# Side-chain replacements in a minibinder against ribosomal protein mL53

Target, large ribosomal subunit protein mL53 from Saccharomycetales: MITKYFTSVSVKFNPFSQGAKTARLFLSRIPPSMKSTCKINYQVLDSKSKSTPLIEVTYKDKHKQNLDPESVTFKELTDKLDEHSRKLALQDAISE

Starting minibinder, 86 residues: NHMSEQELKKKRFLEFAQEVKDAIDEDDLSEEKKKEYKDIINALINAMYESPKRLMRVATELAPKAEGSVELQTFVTVAMAAAASQ

Predicted starting complex, target first:
């Protein structure tokens, strides 16, 4: 998972649900060094919460990606997030 | 075998604890820091088996030590949620 272009991460999840594995893995893979360059927020949901699970990532170019972590595997999540990161990495390589 | 809601929450808590330990092992951290973070996780597991009050107290006391790790901070928050749900 390419994280260097993230500027904001917001995770809403129920850690006790059957579908919680993707969100748990996503949070566990956030490198400690990212805290200085990225705003990270999380909200723990339960069965009584009106909010639904959501992962929202904002990139350095202000692009936003929203995903339902209970509808995808961790690999599918990282593949989708990496698509935009690779675009930005190419732009950086060109701009040097 | 029917599993109670509380037994299922404990199972999910242990699953997350192991995932956070695995992530800590893969982080670019000193072996001393890795041990410190895993000791926090183990203390929370032990407190969960003792009582909800003990889990909440231990999670509150250890929360400042988790500030260097998003995954560990998240786990501490989940521990507080588990304690409050009982």
């Amino acid at each position: 998972m390419i994280t260097k272009y993230f500027t904001s991460v917001s995770v809403k999840f129920n850690p006790f649900s059957q579908g919680a594995k993707t969100a748990r893995l996503f949070l566990s893979r956030i490198p400690p060094s990212m805290k200085s360059t990225c705003k990270i927020n999380y909200q723990v949901l339960d069965s009584k919460s009106k909010s639904t699970p959501l992962i929202e990532v904002t990139y350095k170019d202000k692009h936003k990606q929203n995903l339902d972590p209970e509808s995808v595997t961790f690999k599918e999540l990282t593949d989708k997030l990496d698509e935009h990161s690779r675009k930005l990495a190419l732009q950086d390589a060109i701009s040097e | 075998n029917h599993m109670s809601e509380q037994e299922l929450k404990k199972k999910r808590f242990l699953e997350f604890a192991q995932e956070v330990k695995d992530a800590i092992d893969e982080d670019d951290l000193s072996e001393e820091k890795k041990k410190e973070y895993k000791d926090i996780i183990n203390a929370l597991i032990n407190a969960m088996y003792e009582s909800p009050k003990r889990l909440m107290r231990v999670a509150t006391e250890l929360a400042p030590k988790a500030e260097g790790s998003v995954e560990l901070q998240t786990f501490v928050t989940v521990a507080m949620a588990a304690a409050a749900s009982q």

The site on the target took in a helical face bearing R24, L25, L27, S28 and R29, with a loop from P15 to Q18 on one side and I30, P32 and K35 on the other. Strand residues F13, I40 and Y42 completed it. The binder met this surface mainly through helices 1 and 4.

All structures and outcomes here were computed rather than measured, with effects on binding inferred from models of the complex. Each candidate was made from the best design so far, the incumbent, and compared with it. Replacements always refer to binder residues.

## 1. Q73->Y and T77->W

Both original residues engaged target Y42 from helix 4, Q73 through a backbone hydrogen bond and T77 through a hydrogen bond and packing. The calculation disfavored replacing them with aromatics, and the starting design remained the incumbent. The candidate could not be placed reliably on the target. Two large rings may have crowded the strand, though neither was tested alone.

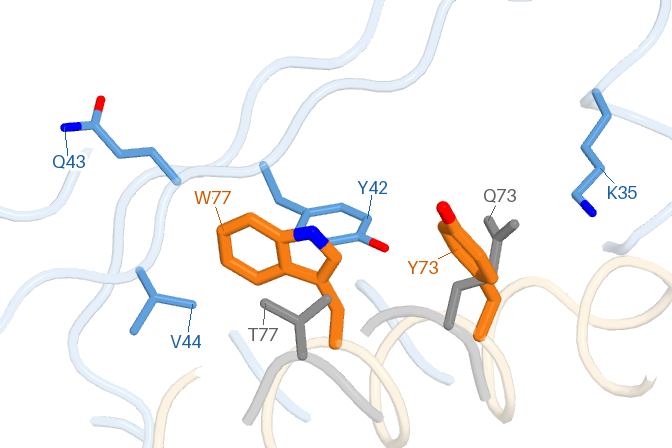
Q73->Y and T77->W near target K35, Y42, Q43 and V44, with old side chains gray, new ones orange and target residues blue. These views use one predicted model apiece and draw its polar contacts as dashes; the text follows the consensus of the predictions, so the two can differ.

## 2. A23->Q and Q73->Y

Tyrosine again replaced Q73 beside target Y42, while glutamine replaced A23, which had rested against target S28. This pair was also disfavored, and its binding mode was uncertain. The shared tyrosine was a plausible cause, but a longer side chain at position 23 could have contributed.

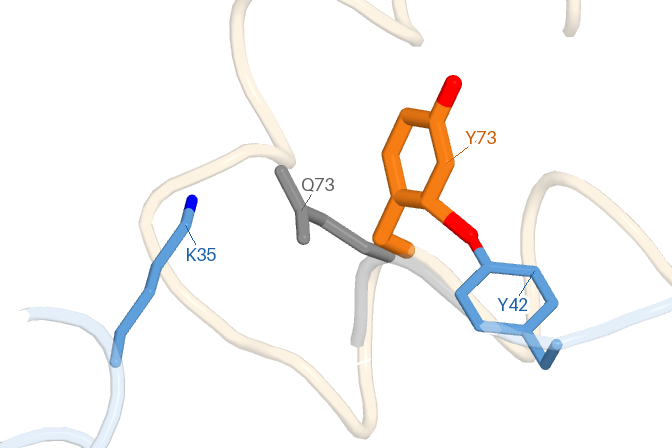
Q73->Y beside target K35 and Y42.

## 3. E15->Y

E15, on helix 1, had formed a salt bridge with target R24. Tyrosine in its place was disfavored by the calculation and was not kept. No dependable arrangement of the complex emerged, so the cause was unclear; a bulky ring may have been hard to accommodate there.

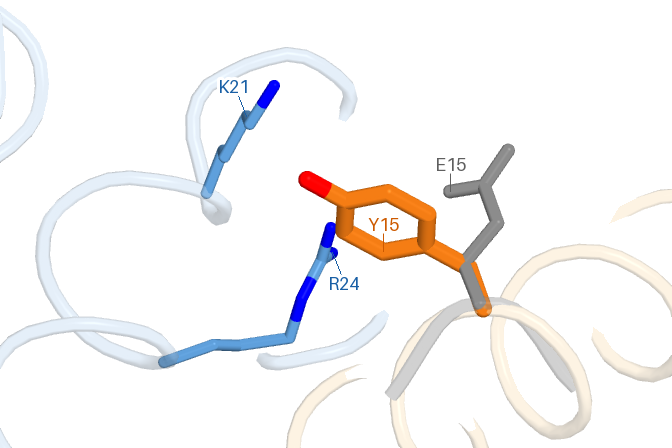
E15->Y, overlaid on the incumbent's pose, near target K21 and R24.

## 4. V70->I

V70, on helix 4, had nestled against target I30, K35 and I40. The calculation was indifferent to isoleucine, so valine stayed. I70 reached the same residues, while binder T74 lost its contact with target F13. The patch appeared to accept either branched hydrophobic side chain without rewarding the extra carbon.

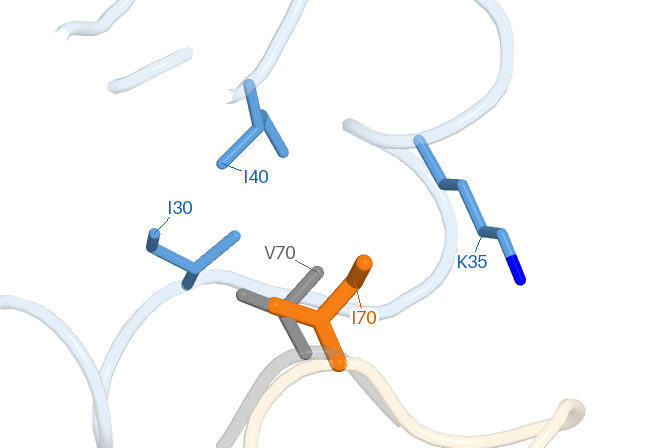
V70->I among target I30, K35 and I40.

## 5. R12->L and A82->I

R12 had lain against target F16 and Q18, and A82 had met F16 from helix 4. With leucine and isoleucine in these places, the candidate came out about level with the incumbent and was set aside. Its placement was too uncertain to show whether either new side chain reached the aromatic ring.

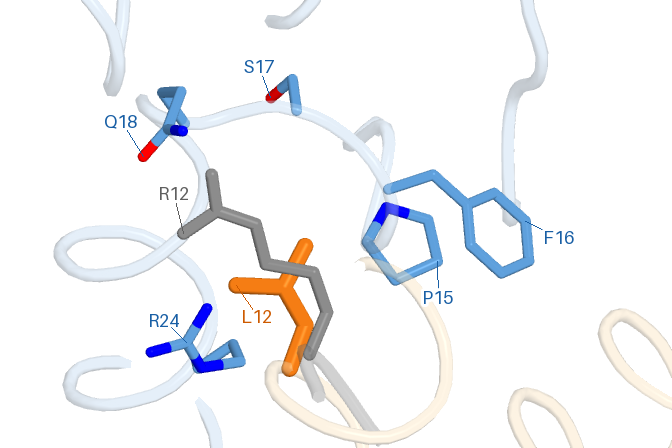
R12->L near target P15, F16, S17, Q18 and R24.

## 6. E26->K and D27->N

E26 had made a salt bridge with target R29, and D27, in the following loop, had touched target P32. Replacing both acids was disfavored, leaving the incumbent unchanged. The model gave no trustworthy contacts. Lysine would be expected to repel R29, but its effect could not be separated from that of the asparagine.

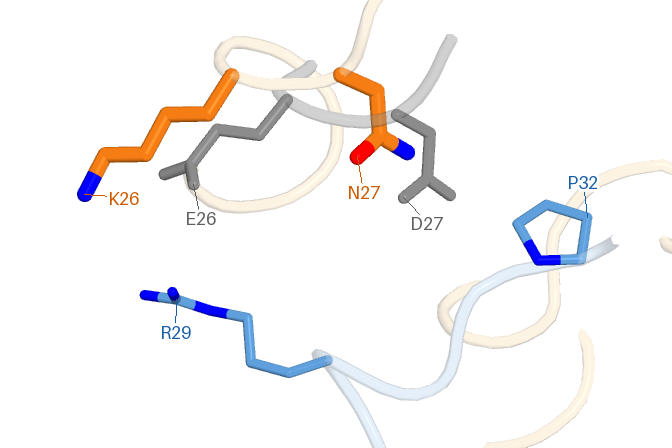
E26->K and D27->N opposite target R29 and P32.

## 7. E19->I and A81->S

E19 had packed against target R24 and L25 and formed a salt bridge with R24, whereas A81 had only grazed target F16 and V44. The calculation disfavored this candidate and left its position on the target in doubt. Losing the charge pair could explain the result, as could putting a hydroxyl beside hydrophobic residues. Neither replacement was retained.

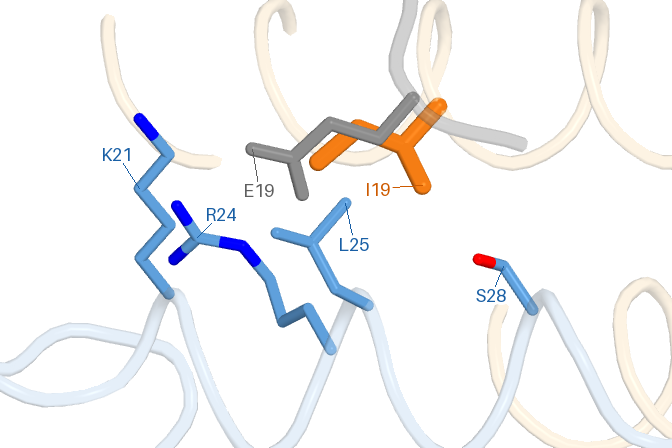
E19->I facing target K21, R24, L25 and S28.

## 8. R12->Y and E71->A

R12 had contacted target F16 and Q18, while E71, on helix 4, had made only marginal contact with target L27, S28 and I30. This combination was strongly favored by the calculation and became the incumbent.

Y12 spread across target F16, S17 and Q18, A71 settled against target S28, and binder Q73 gained a hydrogen bond to target K35. The tyrosine may have covered the loop better, or removing a long, unpaired acid may have let helix 4 seat more comfortably. This candidate alone could not apportion the credit.

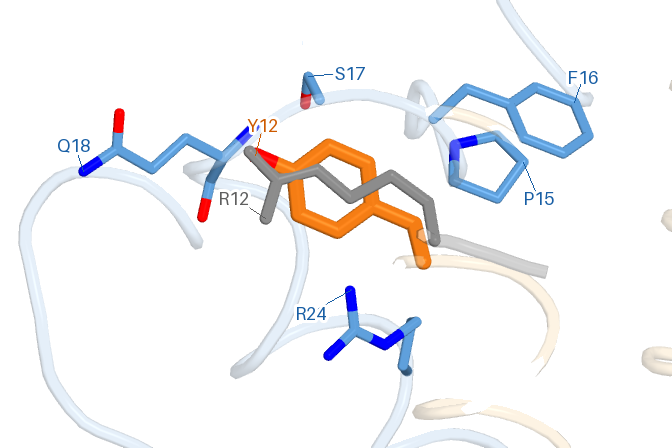
R12->Y beside the target's P15 to Q18 loop and R24.

## 9. Y12->R and A82->L

Arginine returned in place of Y12, which had covered target F16, S17 and Q18, and leucine replaced A82 next to F16. The calculation favored the result, which took over as incumbent with A71 retained.

Both new residues touched target F16, although R12 also sat near the like charge of target R24. Leucine plausibly offered the ring more hydrophobic surface than alanine had, but it was not introduced alone. The design now differed from the start only at positions 71 and 82, so its advantage did not require tyrosine at 12.

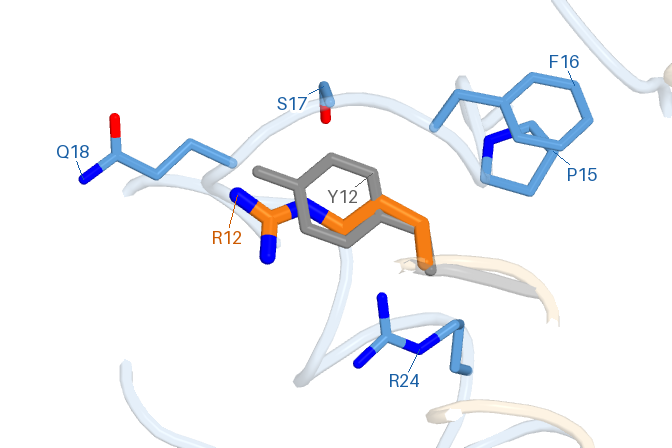
Y12->R with target F16, S17, Q18 and R24.

## 10. L29->Y and E67->R

Binder loop residue L29 had brushed target P32, and E67, on helix 3, had made a backbone hydrogen bond to target K35. The pair was neither favored nor disfavored, and the incumbent stood. Y29 made fuller contact with the proline, to no net benefit. R67 preserved the hydrogen bond despite the charge reversal, as would be expected of a main-chain interaction.

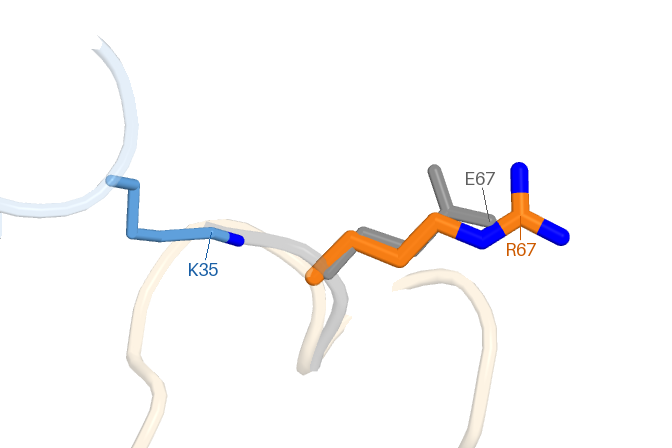
E67->R next to target K35.

## 11. A71->G

A71 had rested on target S28. Trimming it to glycine was favored by the calculation, and this candidate became the incumbent. G71 only skimmed target L27 and S28, so added contact did not explain the gain. One possibility was that the helices passed so closely here that having no side chain was the best fit, despite glycine's usual cost to helix stability.

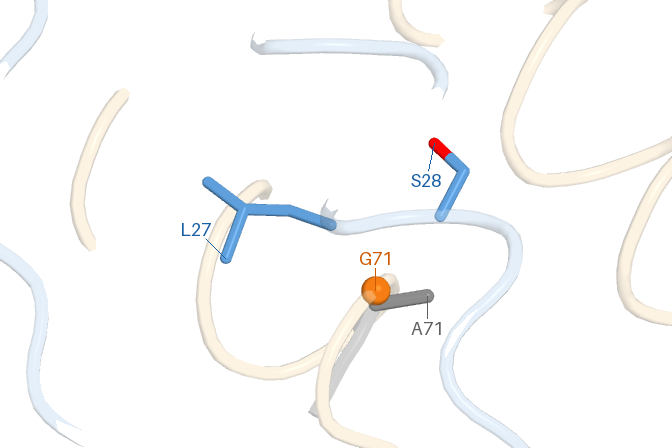
A71->G opposite target L27 and S28.

## 12. L82->M

L82 had leaned on target F16. Methionine made no appreciable difference, and leucine was kept. M82 still met the ring, although neighboring binder A81 lost its contact with it. Either sizeable hydrophobic side chain seemed able to serve here.

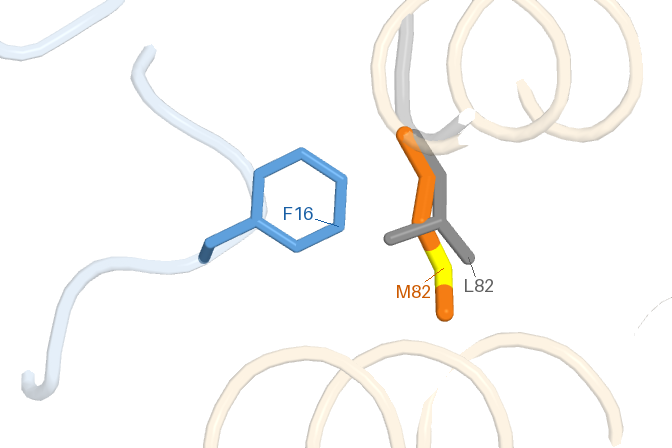
L82->M beside target F16.

## 13. R12->Q and T74->S

R12 had touched target F16 while lying close to positively charged R24, and T74 had contacted target F13 and Y42. The calculation rated the candidate about equal to the incumbent, which stayed.

Q12 kept the F16 contact and formed hydrogen bonds to target R24 and the backbone of S17. S74 retained only Y42, and binder A81 lost its contact with F16. Gains and losses may have cancelled, or each may have mattered little.

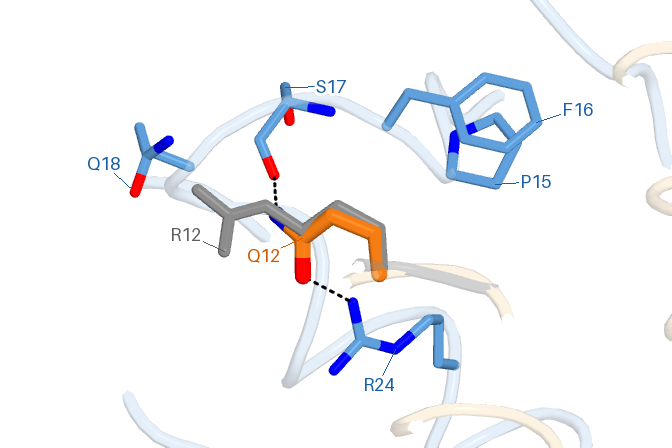
R12->Q near target F16, S17, Q18 and R24.

## 14. E15->Q

Glutamine replaced E15, one of the acids paired with target R24. The outcome was essentially unchanged, and glutamate was retained. Q15 made only glancing contact with the arginine, so this salt bridge appeared dispensable, perhaps because binder E19 could still supply one. That pointed to bulk as the earlier problem with tyrosine, although the two replacements were made in different incumbents.

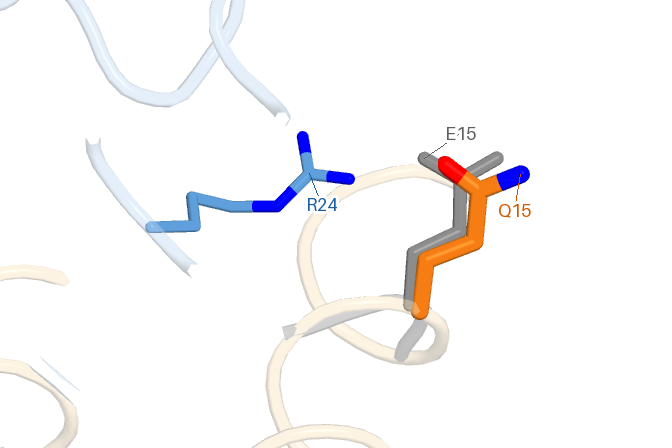
E15->Q next to target R24.

## 15. L29->V and E67->Q

L29 had been at the fringe of target P32, and E67 had hydrogen-bonded through the backbone to target K35. The calculation showed no preference, and the replacements were not adopted. V29 stayed peripheral and Q67 kept the bond, again suggesting that side-chain identity mattered little at these positions.

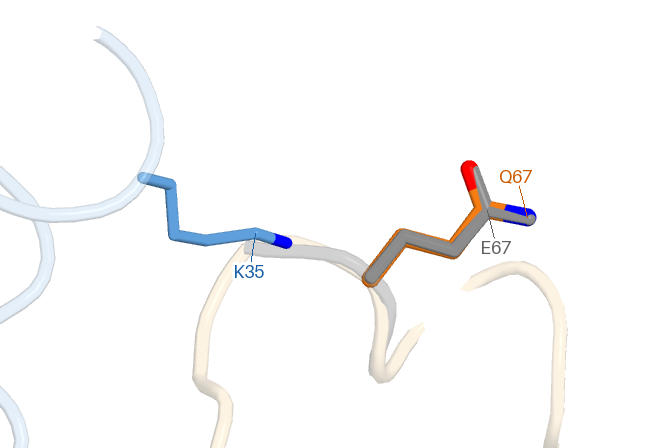
E67->Q beside target K35.

## 16. R12->W

Tryptophan replaced R12, which had lain against target F16 and near target R24. This candidate roughly matched the incumbent and did not displace it. W12 extended over target F16, S17 and Q18 and removed the close pairing of positive charges. Broader loop coverage and charge relief therefore seemed to offer little at this position.

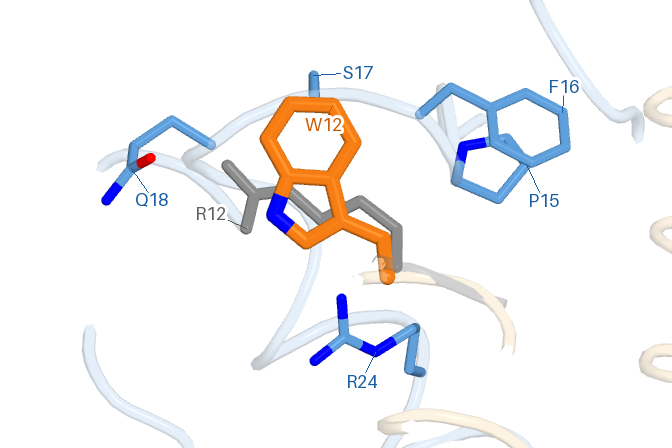
R12->W alongside target P15, F16, S17, Q18 and R24.

## The best design and what the target wanted

The best design overall was candidate 11: NHMSEQELKKKRFLEFAQEVKDAIDEDDLSEEKKKEYKDIINALINAMYESPKRLMRVATELAPKAEGSVGLQTFVTVAMALAASQ

It differed from the start by E71->G and A82->L. The calculation favored it over the starting design by a large margin, and its interface was predicted with confidence.

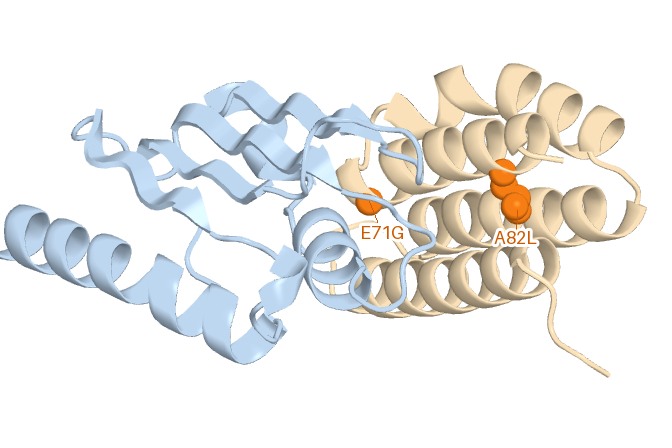
The whole final complex, with the target pale blue, the binder pale orange and the replacements E71->G and A82->L marked by orange spheres.

In the model, helix 4 carried much of the interface. Binder V70 lay against target I30, K35 and I40; Q73, T74 and T77 engaged target Y42; and V78, A81 and L82 gathered around target F16. From helix 1, binder E15 and E19 paired with target R24, E26 paired with target R29, and A23 fitted against target S28 and R29.

The predictions favored a minimal residue at binder position 71, opposite target S28, with glycine ahead of alanine. They accepted valine or isoleucine at 70 and leucine or methionine at 82. They also favored keeping acids at 19 and 26 and modest side chains at 23, 73 and 77, though that evidence came from paired replacements. Positions 12, 29 and 67 tolerated varied chemistry, and position 15 took glutamate or glutamine. On these predictions, the things to avoid were tyrosine at 15, large aromatics facing target Y42, and combinations that removed or reversed the negative charge at 19 or 26.